Designing a nanobody against a PqqD family protein

The target is a PqqD family protein from Eubacteriales: MIRKRENIVARVIHDSYFLIDIKQNYLDDKARIYEVNEIGYYIWKQLDVVSDVDDIVDLLSNEITEDINRNFIKKDVVEFLNALQSEKFLEVIDGGK

The starting nanobody, numbered sequentially like the target rather than by an antibody scheme: EVQLVESGGGQVETGGSLRLSCQASGSIDDLERMAWFRQRPGKEREFVATINFLLDKTTYGSSVKGRFTISRDNAKSTVYLQMNSLKPEDTAVYYCYAQLEGDESWGQGTQVTVSS

The two are predicted to dock like this:
């Protein structure tokens, strides 16, 4: 189970996609703004709707024209979610990967 | 601003079938997809099925694949969820969801109860 941490907002600015930590108590400003691509922004938005990685993979696969192997899609989703967790934008609750 | 009207929920025995309907109305010109989600007692909301209107592509959650079928009526902006071979684990509130450019809408939810 994966959830967004509080105070992370998503913004589109001049065709670029950002996740922004609006919490003010950090001394290291380098971790407060994180640029993502369009697919990453989509994945982030799906975390408002579902909390399971497999659900995110299924929703994302519905967006693509090609019949891409689900395992390739899941690998990319997991890599992105791991990056977000590393940046402390996510928390893992029970059984998430 | 899309309005979603759900119907078809109810009580059914294990192994039975139900068909849910969701009709979208309002500002639907850019409607990209409709979907069904559900929330089982004490659980987080989970994905059930979606249909992408642009790609005419359907996708199912693993727990319902092979048992549930999402379909649409092209003239009515309506989707259906045919639920077959129902199990007690399918007991949940089922929500219709619609996504359009930059926005999303939810139905009120309809209860499905599958008894042993």
């Amino acid at each position: 189970m994966i959830r967004k941490r509080e105070n992370i907002v998503a913004r589109v600015i001049h065709d670029s996609y950002f996740l922004i930590d609006i919490k003010q108590n950090y001394l290291d400003d380098k971790a407060r703004i994180y640029e993502v691509n369009e697919i990453g922004y989509y994945i982030w938005k799906q975390l408002d709707v579902v909390s399971d990685v497999d659900d995110i993979v299924d929703l994302l696969s519905n967006e693509i024209t090609e019949d891409i192997n689900r395992n390739f899609i899941k690998k990319d989703v997991v890599e992105f979610l791991n990056a977000l967790q590393s940046e402390k934008f996510l928390e893992v609750i029970d059984g998430g990967k | 601003e899309v309005q979603l009207v759900e119907s078809g929920g109810g009580q059914v025995e294990t192994g039975g079938s139900l068909r849910l309907s969701c009709q979208a109305s309002g500002s639907i010109d850019d409607l990209e997809r409709m979907a069904w989600f559900r929330q089982r007692p004490g659980k987080e909301r989970e994905f059930v099925a979606t249909i992408n209107f642009l790609l005419d592509k359907t996708t199912y959650g693993s727990s319902v694949k092979g048992r549930f079928t999402i379909s649409r009526d092209n003239a009515k902006s309506t989707v259906y969820l045919q639920m077959n071979s129902l199990k007690p684990e399918d007991t949940a509130v089922y929500y219709c969801y619609a996504q359009l450019e930059g926005d999303e809408s939810w139905g009120q939810g309809t209860q499905v109860t599958v008894s042993s």

All structures and binding effects here are model predictions, and experiments might show something different.

Problem: What do Arg33→Lys in the nanobody's CDR1 loop and Thr59→Ser in its CDR2 loop do to the starting design?

Solution: The modelled interaction gets much stronger, and this variant becomes the baseline. Lys33 keeps arginine's hydrogen bond to target Tyr42 and its salt bridge with target Glu63, though it no longer packs against that glutamate. Ser59 still hydrogen-bonds to target Asn62 but gives up threonine's contact with target Asp58. Elsewhere, binder Glu44 loses its salt bridge with target Arg3. Slimmer side chains may fit this helix better, but the contacts show no obvious gain, and neither swap can take the credit alone.

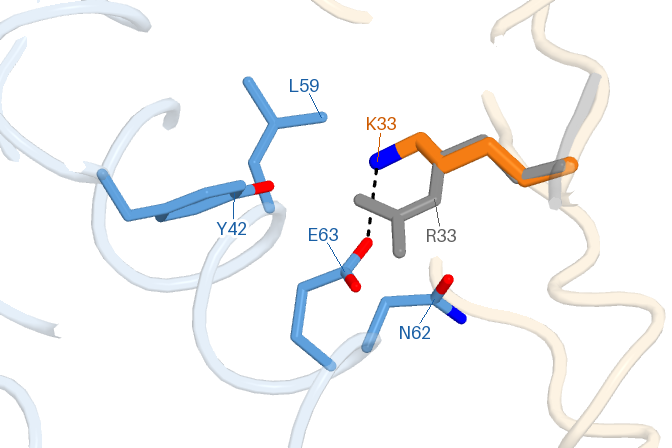
Arg33→Lys near target Tyr42 and Glu63, with the old side chain gray, the new one orange and target residues blue. Throughout, dashed lines are the polar contacts of just the one model drawn; some don't hold up in repeat predictions, and the text doesn't count them.

Problem: How does the nanobody fare with Lys33→Asp and, in CDR2, Thr50→Gln?

Solution: The modelled interaction is far weaker, and no reliable binding pose emerges. Aspartate puts a negative charge where lysine paired with target Glu63, which plausibly turns attraction into repulsion. Glutamine also lengthens a side chain that already rests against target Asn62. Either could be responsible.

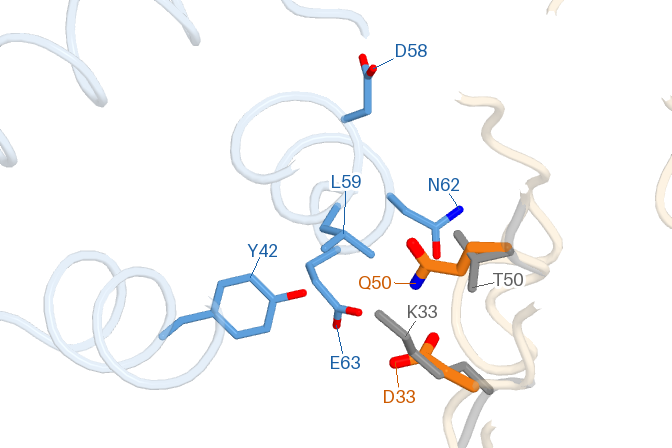
Lys33→Asp and Thr50→Gln overlaid on the baseline pose, near target Tyr42, Asn62 and Glu63.

Problem: What follows from Asn52→Gly in CDR2 together with Glu104→Asp in CDR3?

Solution: The pair greatly weakens the modelled interaction, leaving the nanobody's placement uncertain. Binder Asn52 hydrogen-bonds to the backbone of target Asn62, and glycine has no side chain to do that with. Glu104 has no consistent target contact, so the glycine is the likelier cause, though it isn't tested alone.

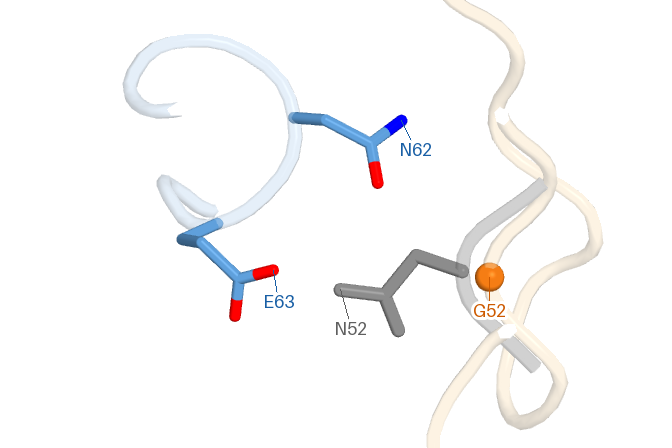
Asn52→Gly overlaid on the baseline pose, beside target Asn62 and Glu63.

Problem: What does Thr50→Lys do by itself?

Solution: It makes the modelled interaction much weaker, with no dependable docking arrangement. A positive charge might seem to suit a target helix carrying Asp58 and Glu63. But the compact threonine already packs against target Asn62, and there is probably too little room for a long, charged chain.

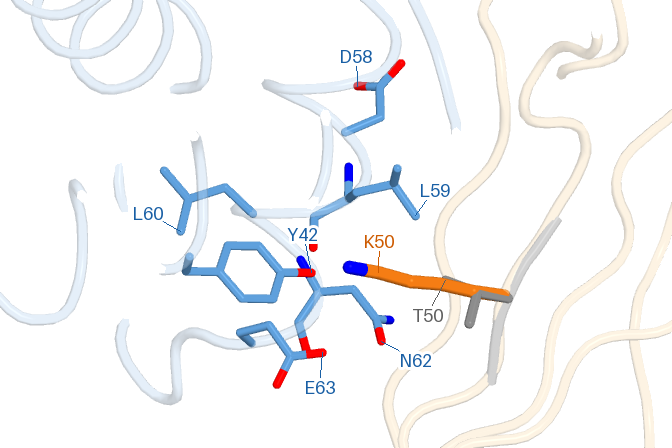
Thr50→Lys overlaid on the baseline pose, among target Asp58, Leu59, Asn62 and Glu63.

Problem: What happens when Lys33→Arg is combined with Thr58→Tyr in CDR2?

Solution: The modelled interaction weakens sharply, and the complex can't be placed with confidence. Binder Thr58 only grazes target Asn62, so it has little direct contact to lose. Arginine keeps the positive charge facing target Glu63 and reached that residue in the starting design. The earlier contacts therefore don't explain a drop this large.

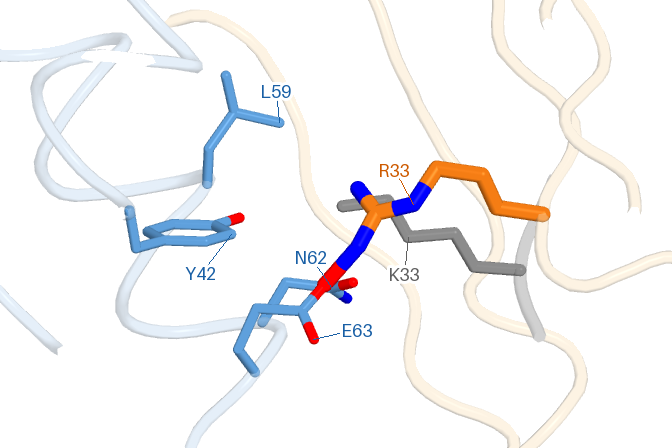
Lys33→Arg beside target Tyr42, Leu59 and Glu63.

Problem: How does Thr50→Asn compare with the baseline?

Solution: Here the modelled interaction gets weaker. Asn50 keeps the packing against target Asn62 and adds a hydrogen bond to it, but its neighbors shift. Binder Ser59 trades its own bond to that asparagine for one to the backbone of target Asp58, and binder Lys57 stops packing on the asparagine. The new bond seems to come at the expense of a better arrangement.

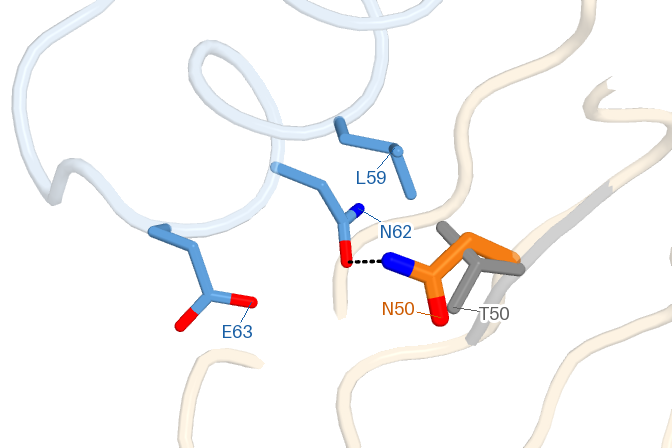
Thr50→Asn next to target Leu59, Asn62 and Glu63.

Problem: What comes of pairing Lys33→Asp with Leu55→Trp in CDR2?

Solution: The result is a much weaker modelled interaction and no convincing pose. Aspartate again removes the positive partner of target Glu63. Binder Leu55 lies against target Glu63 and Ile64, where the helix gives way to a loop, and tryptophan may be too bulky there. With the charge reversal present, its own effect stays unknown.

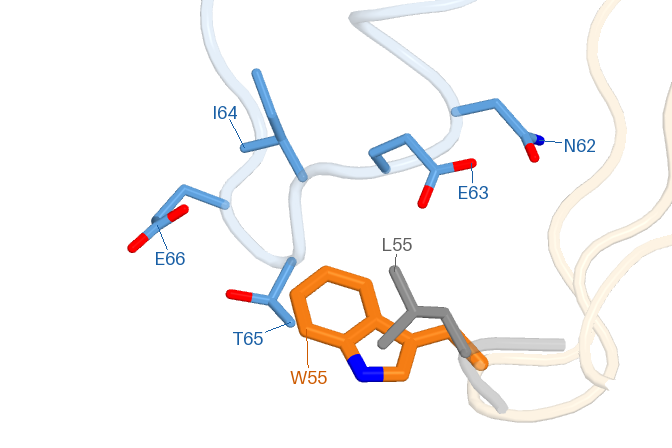
Leu55→Trp overlaid on the baseline pose, near target Glu63, Ile64 and Thr65.

Problem: What does Thr58→Tyr do on its own?

Solution: The modelled interaction gets stronger, and Tyr58 joins the baseline. Like threonine, it only brushes target Asn62. The new contact is elsewhere, between binder framework residue Glu44 and target Ser51, so the benefit may be indirect. Since tyrosine helps alone, the earlier loss with Lys33→Arg probably came from the arginine or from the combination.

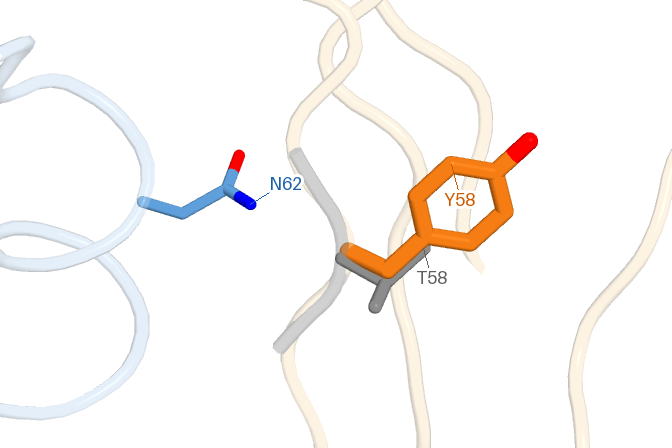
Thr58→Tyr beside target Asn62.

Problem: How do Thr50→Arg and Leu55→Gln work out together?

Solution: Together they weaken the modelled interaction greatly, and the pose becomes unreliable. Arginine at binder position 50 likely crowds target Asn62, as suspected for lysine. Glutamine also puts a polar group where leucine packed against target Glu63 and Ile64, but its share of the loss can't be separated.

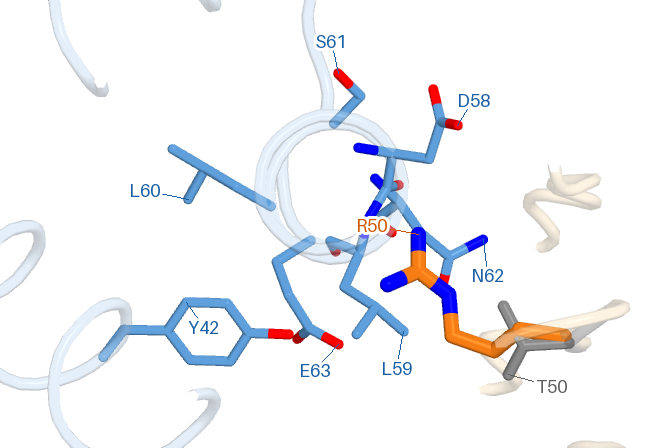
Thr50→Arg overlaid on the baseline pose, among target Asp58, Leu59, Asn62 and Glu63.

Problem: What is the effect of Leu55→Tyr with Lys57→Glu, both in CDR2?

Solution: The modelled interaction ends up far weaker, without a trustworthy pose. Binder Lys57 hydrogen-bonds to the backbone of target Ser61 and Ile64, packs on target Asn62 and bonds to it through its own backbone. Carbonyl oxygens exposed at the end of a helix suit lysine's positive, hydrogen-donating tip, which glutamate lacks. The larger ring at position 55 may add to the trouble.

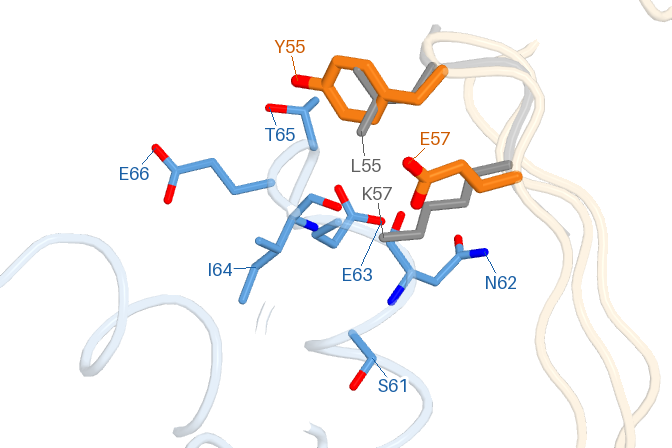
Lys57→Glu and Leu55→Tyr near target Ser61, Asn62, Glu63 and Ile64.

Problem: Where do Lys57→Tyr and Tyr58→Leu take the design?

Solution: They lead to a much weaker modelled interaction, with the binding geometry unresolved. Tyrosine can donate a hydrogen bond, but its rigid, neutral ring is probably a poor stand-in for lysine against the target backbone at Ser61 and Ile64. The variant also gives up the helpful Tyr58, so both swaps are suspects.

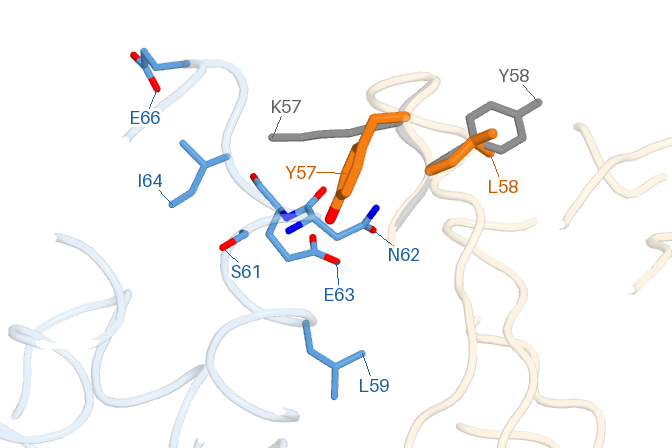
Lys57→Tyr and Tyr58→Leu overlaid on the baseline pose, near target Ser61, Asn62 and Ile64.

Problem: What happens with Asn52→Tyr and Ser59→His?

Solution: The modelled interaction falls off steeply, and no credible pose is found. Both original binder residues hydrogen-bond to target Asn62, with Asn52 reaching its backbone. Replacing two small polar side chains with rings likely overfills the space around it, though either swap might be enough.

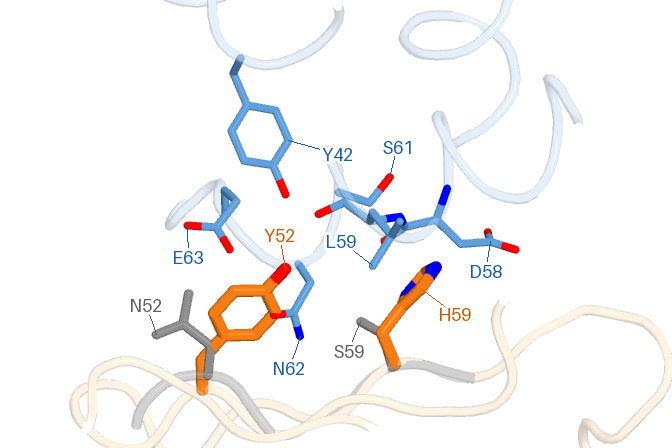
Asn52→Tyr and Ser59→His overlaid on the baseline pose, around target Asp58, Asn62 and Glu63.

Problem: How does the design respond to Tyr58→Ser?

Solution: Its modelled interaction gets weaker. Serine, like tyrosine, hardly meets target Asn62. Binder Leu55 gains a contact with target Thr65, while binder Glu44 loses the one with target Ser51 that arrived with Tyr58. Position 58 again seems to act by shifting contacts elsewhere.

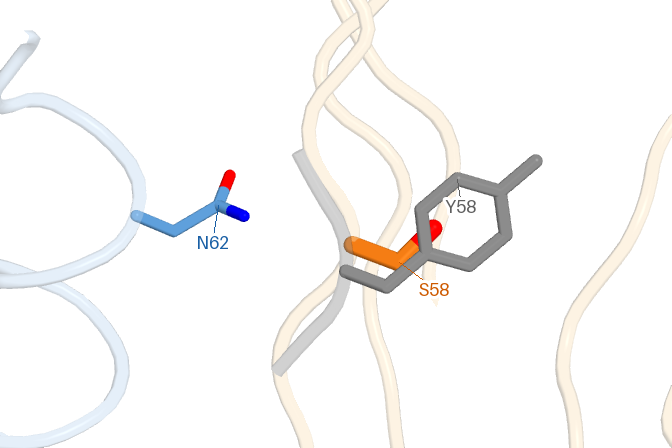
Tyr58→Ser beside target Asn62.

Problem: And what about Tyr58→Phe?

Solution: This swap leaves the modelled interaction much weaker. Phenylalanine lacks only tyrosine's hydroxyl and skims target Asn62 just as lightly, yet binder framework residue Arg45 loses its hydrogen bonds to the backbone of target Asp48 and Val49. The local contacts don't explain that distant change. Given the serine result, neither a ring nor a hydroxyl alone appears to replace tyrosine.

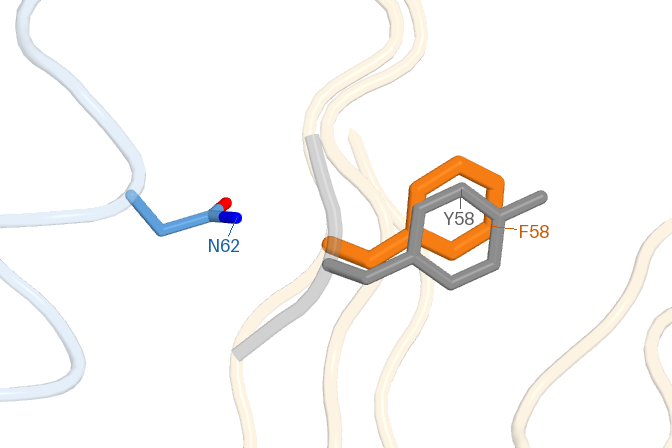
Tyr58→Phe beside target Asn62.

Problem: What do Lys57→His and Ser59→Asp do as a pair?

Solution: A far weaker modelled interaction results, with no settled pose. Histidine is shorter than lysine and mostly neutral, so it may miss the target backbone at Ser61 and Ile64. Aspartate replaces a hydroxyl bonded to target Asn62 with a negative charge near target Asp58. Both are plausible costs.

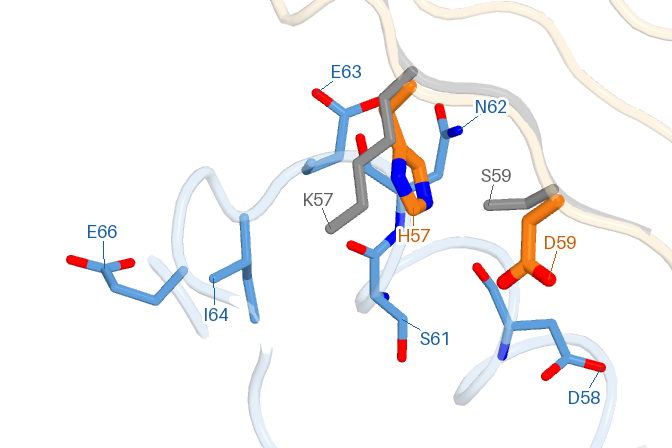
Lys57→His and Ser59→Asp overlaid on the baseline pose, near target Asp58, Ser61, Asn62 and Ile64.

Problem: How does a variant with Lys33→Leu and Ser59→Thr perform?

Solution: Its modelled interaction is much weaker, and its placement on the target is doubtful. Leucine can't form the salt bridge with target Glu63, which is Lys33's remaining contact in this baseline. Threonine did hydrogen-bond to target Asn62 in the starting design, so the lost charge looks the likelier cause, though the extra methyl may also matter.

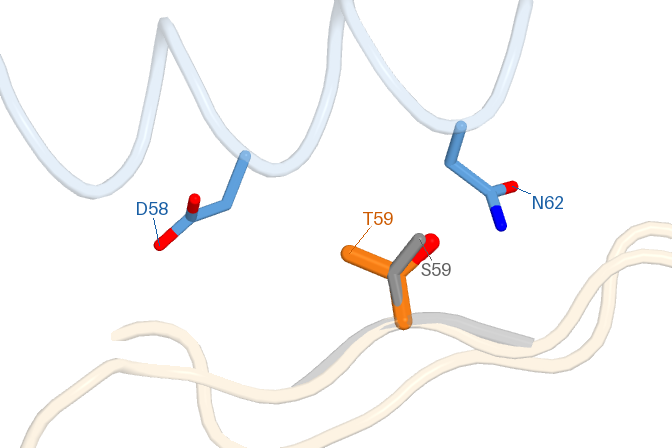
Ser59→Thr overlaid on the baseline pose, next to target Asp58 and Asn62.

Problem: What does Lys57→Glu do with no accompanying swap?

Solution: The modelled interaction again becomes far weaker, with no reliable pose. This charge reversal is thus enough without the Leu55→Tyr that accompanied it earlier. Glutamate can't donate lysine's hydrogen bonds to the backbone of target Ser61 and Ile64, and this acidic stretch of the target probably repels it.

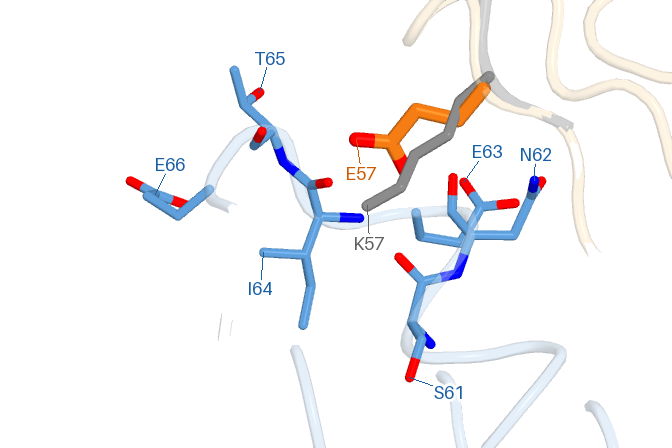
Lys57→Glu overlaid on the baseline pose, near target Ser61, Glu63, Ile64 and Glu66.

Problem: What is the outcome of Leu55→Pro?

Solution: Proline weakens the modelled interaction severely and leaves the pose in doubt. It has less reach than leucine toward target Glu63 and Ile64, and it restricts the backbone. That could distort the loop carrying binder Asn52 and Lys57.

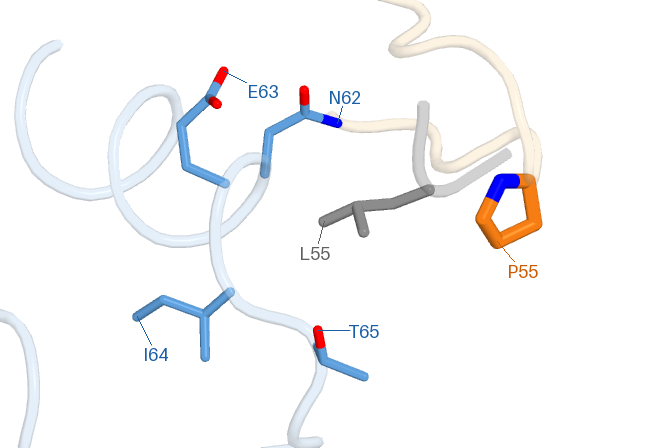
Leu55→Pro overlaid on the baseline pose, beside target Glu63, Ile64 and Thr65.

Problem: What changes with Leu55→Ile and Glu104→Val?

Solution: The modelled interaction gets stronger, and both swaps are kept. Ile55 retains the packing on target Glu63 and Ile64 and extends it to target Thr65. Glu104 only grazed target Val49 in the baseline, and valine makes no lasting target contact. Isoleucine's shape may fit the loop better, but removing a negative charge near an acidic target could also help, and neither swap is tested alone.

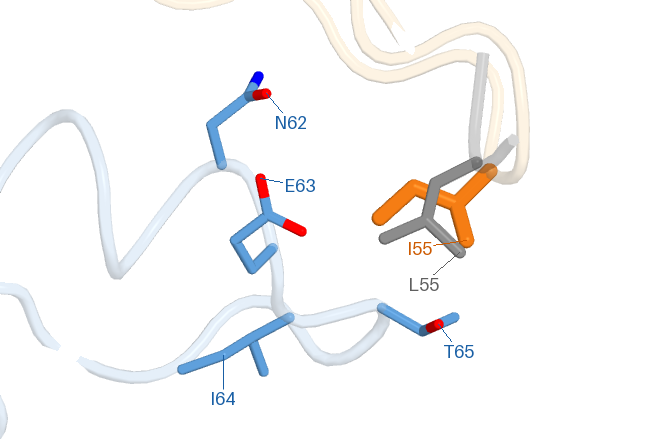
Leu55→Ile against target Glu63, Ile64 and Thr65.

That variant is the best overall. It carries Arg33→Lys, Leu55→Ile, Thr58→Tyr, Thr59→Ser and Glu104→Val, with a confidently predicted interface and a much stronger modelled interaction than the starting design.

Its sequence is: EVQLVESGGGQVETGGSLRLSCQASGSIDDLEKMAWFRQRPGKEREFVATINFLIDKYSYGSSVKGRFTISRDNAKSTVYLQMNSLKPEDTAVYYCYAQLEGDVSWGQGTQVTVSS

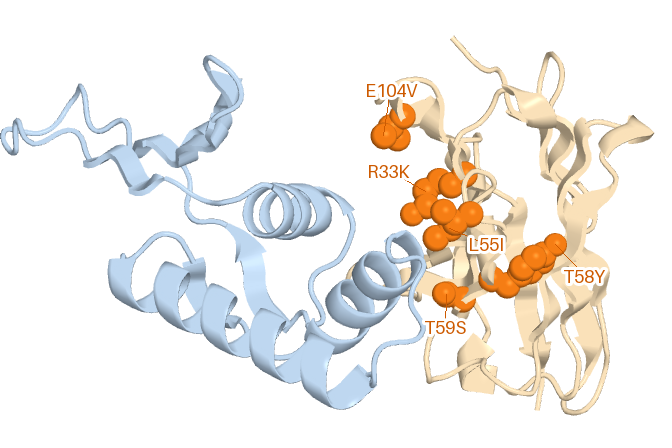
The final complex, with the target pale blue, the nanobody pale orange and side chains that differ from the start shown as orange spheres.

For this target, the predictions favor a close fit around the end of the helix bearing its Asn62 and Glu63. On the binder, that means lysine at 33 to pair with the glutamate, lysine at 57 to reach the target backbone, and small polar residues around the asparagine: Thr50, Asn52 and Ser59. Position 55 suits a medium-sized hydrophobic side chain such as isoleucine, and 58 does best with tyrosine despite making little contact.

The nanobody's framework supplies the rest of the predicted interface. Its Phe37, Phe47 and Trp106 cover a patch including target Val49, Val50 and Leu59, its Arg45 bonds to the target backbone at Asp48 and Val49, and its Glu44 rests on target Met1 and Ser51. None of these binder residues was swapped, so their preferences are untested.

The predictions argue against glutamate at binder position 57, proline at 55 and larger side chains at 50. Less directly, since the swaps came in pairs, they also disfavor losing the positive charge at 33 and crowding target Asn62 with rings at 52 and 59.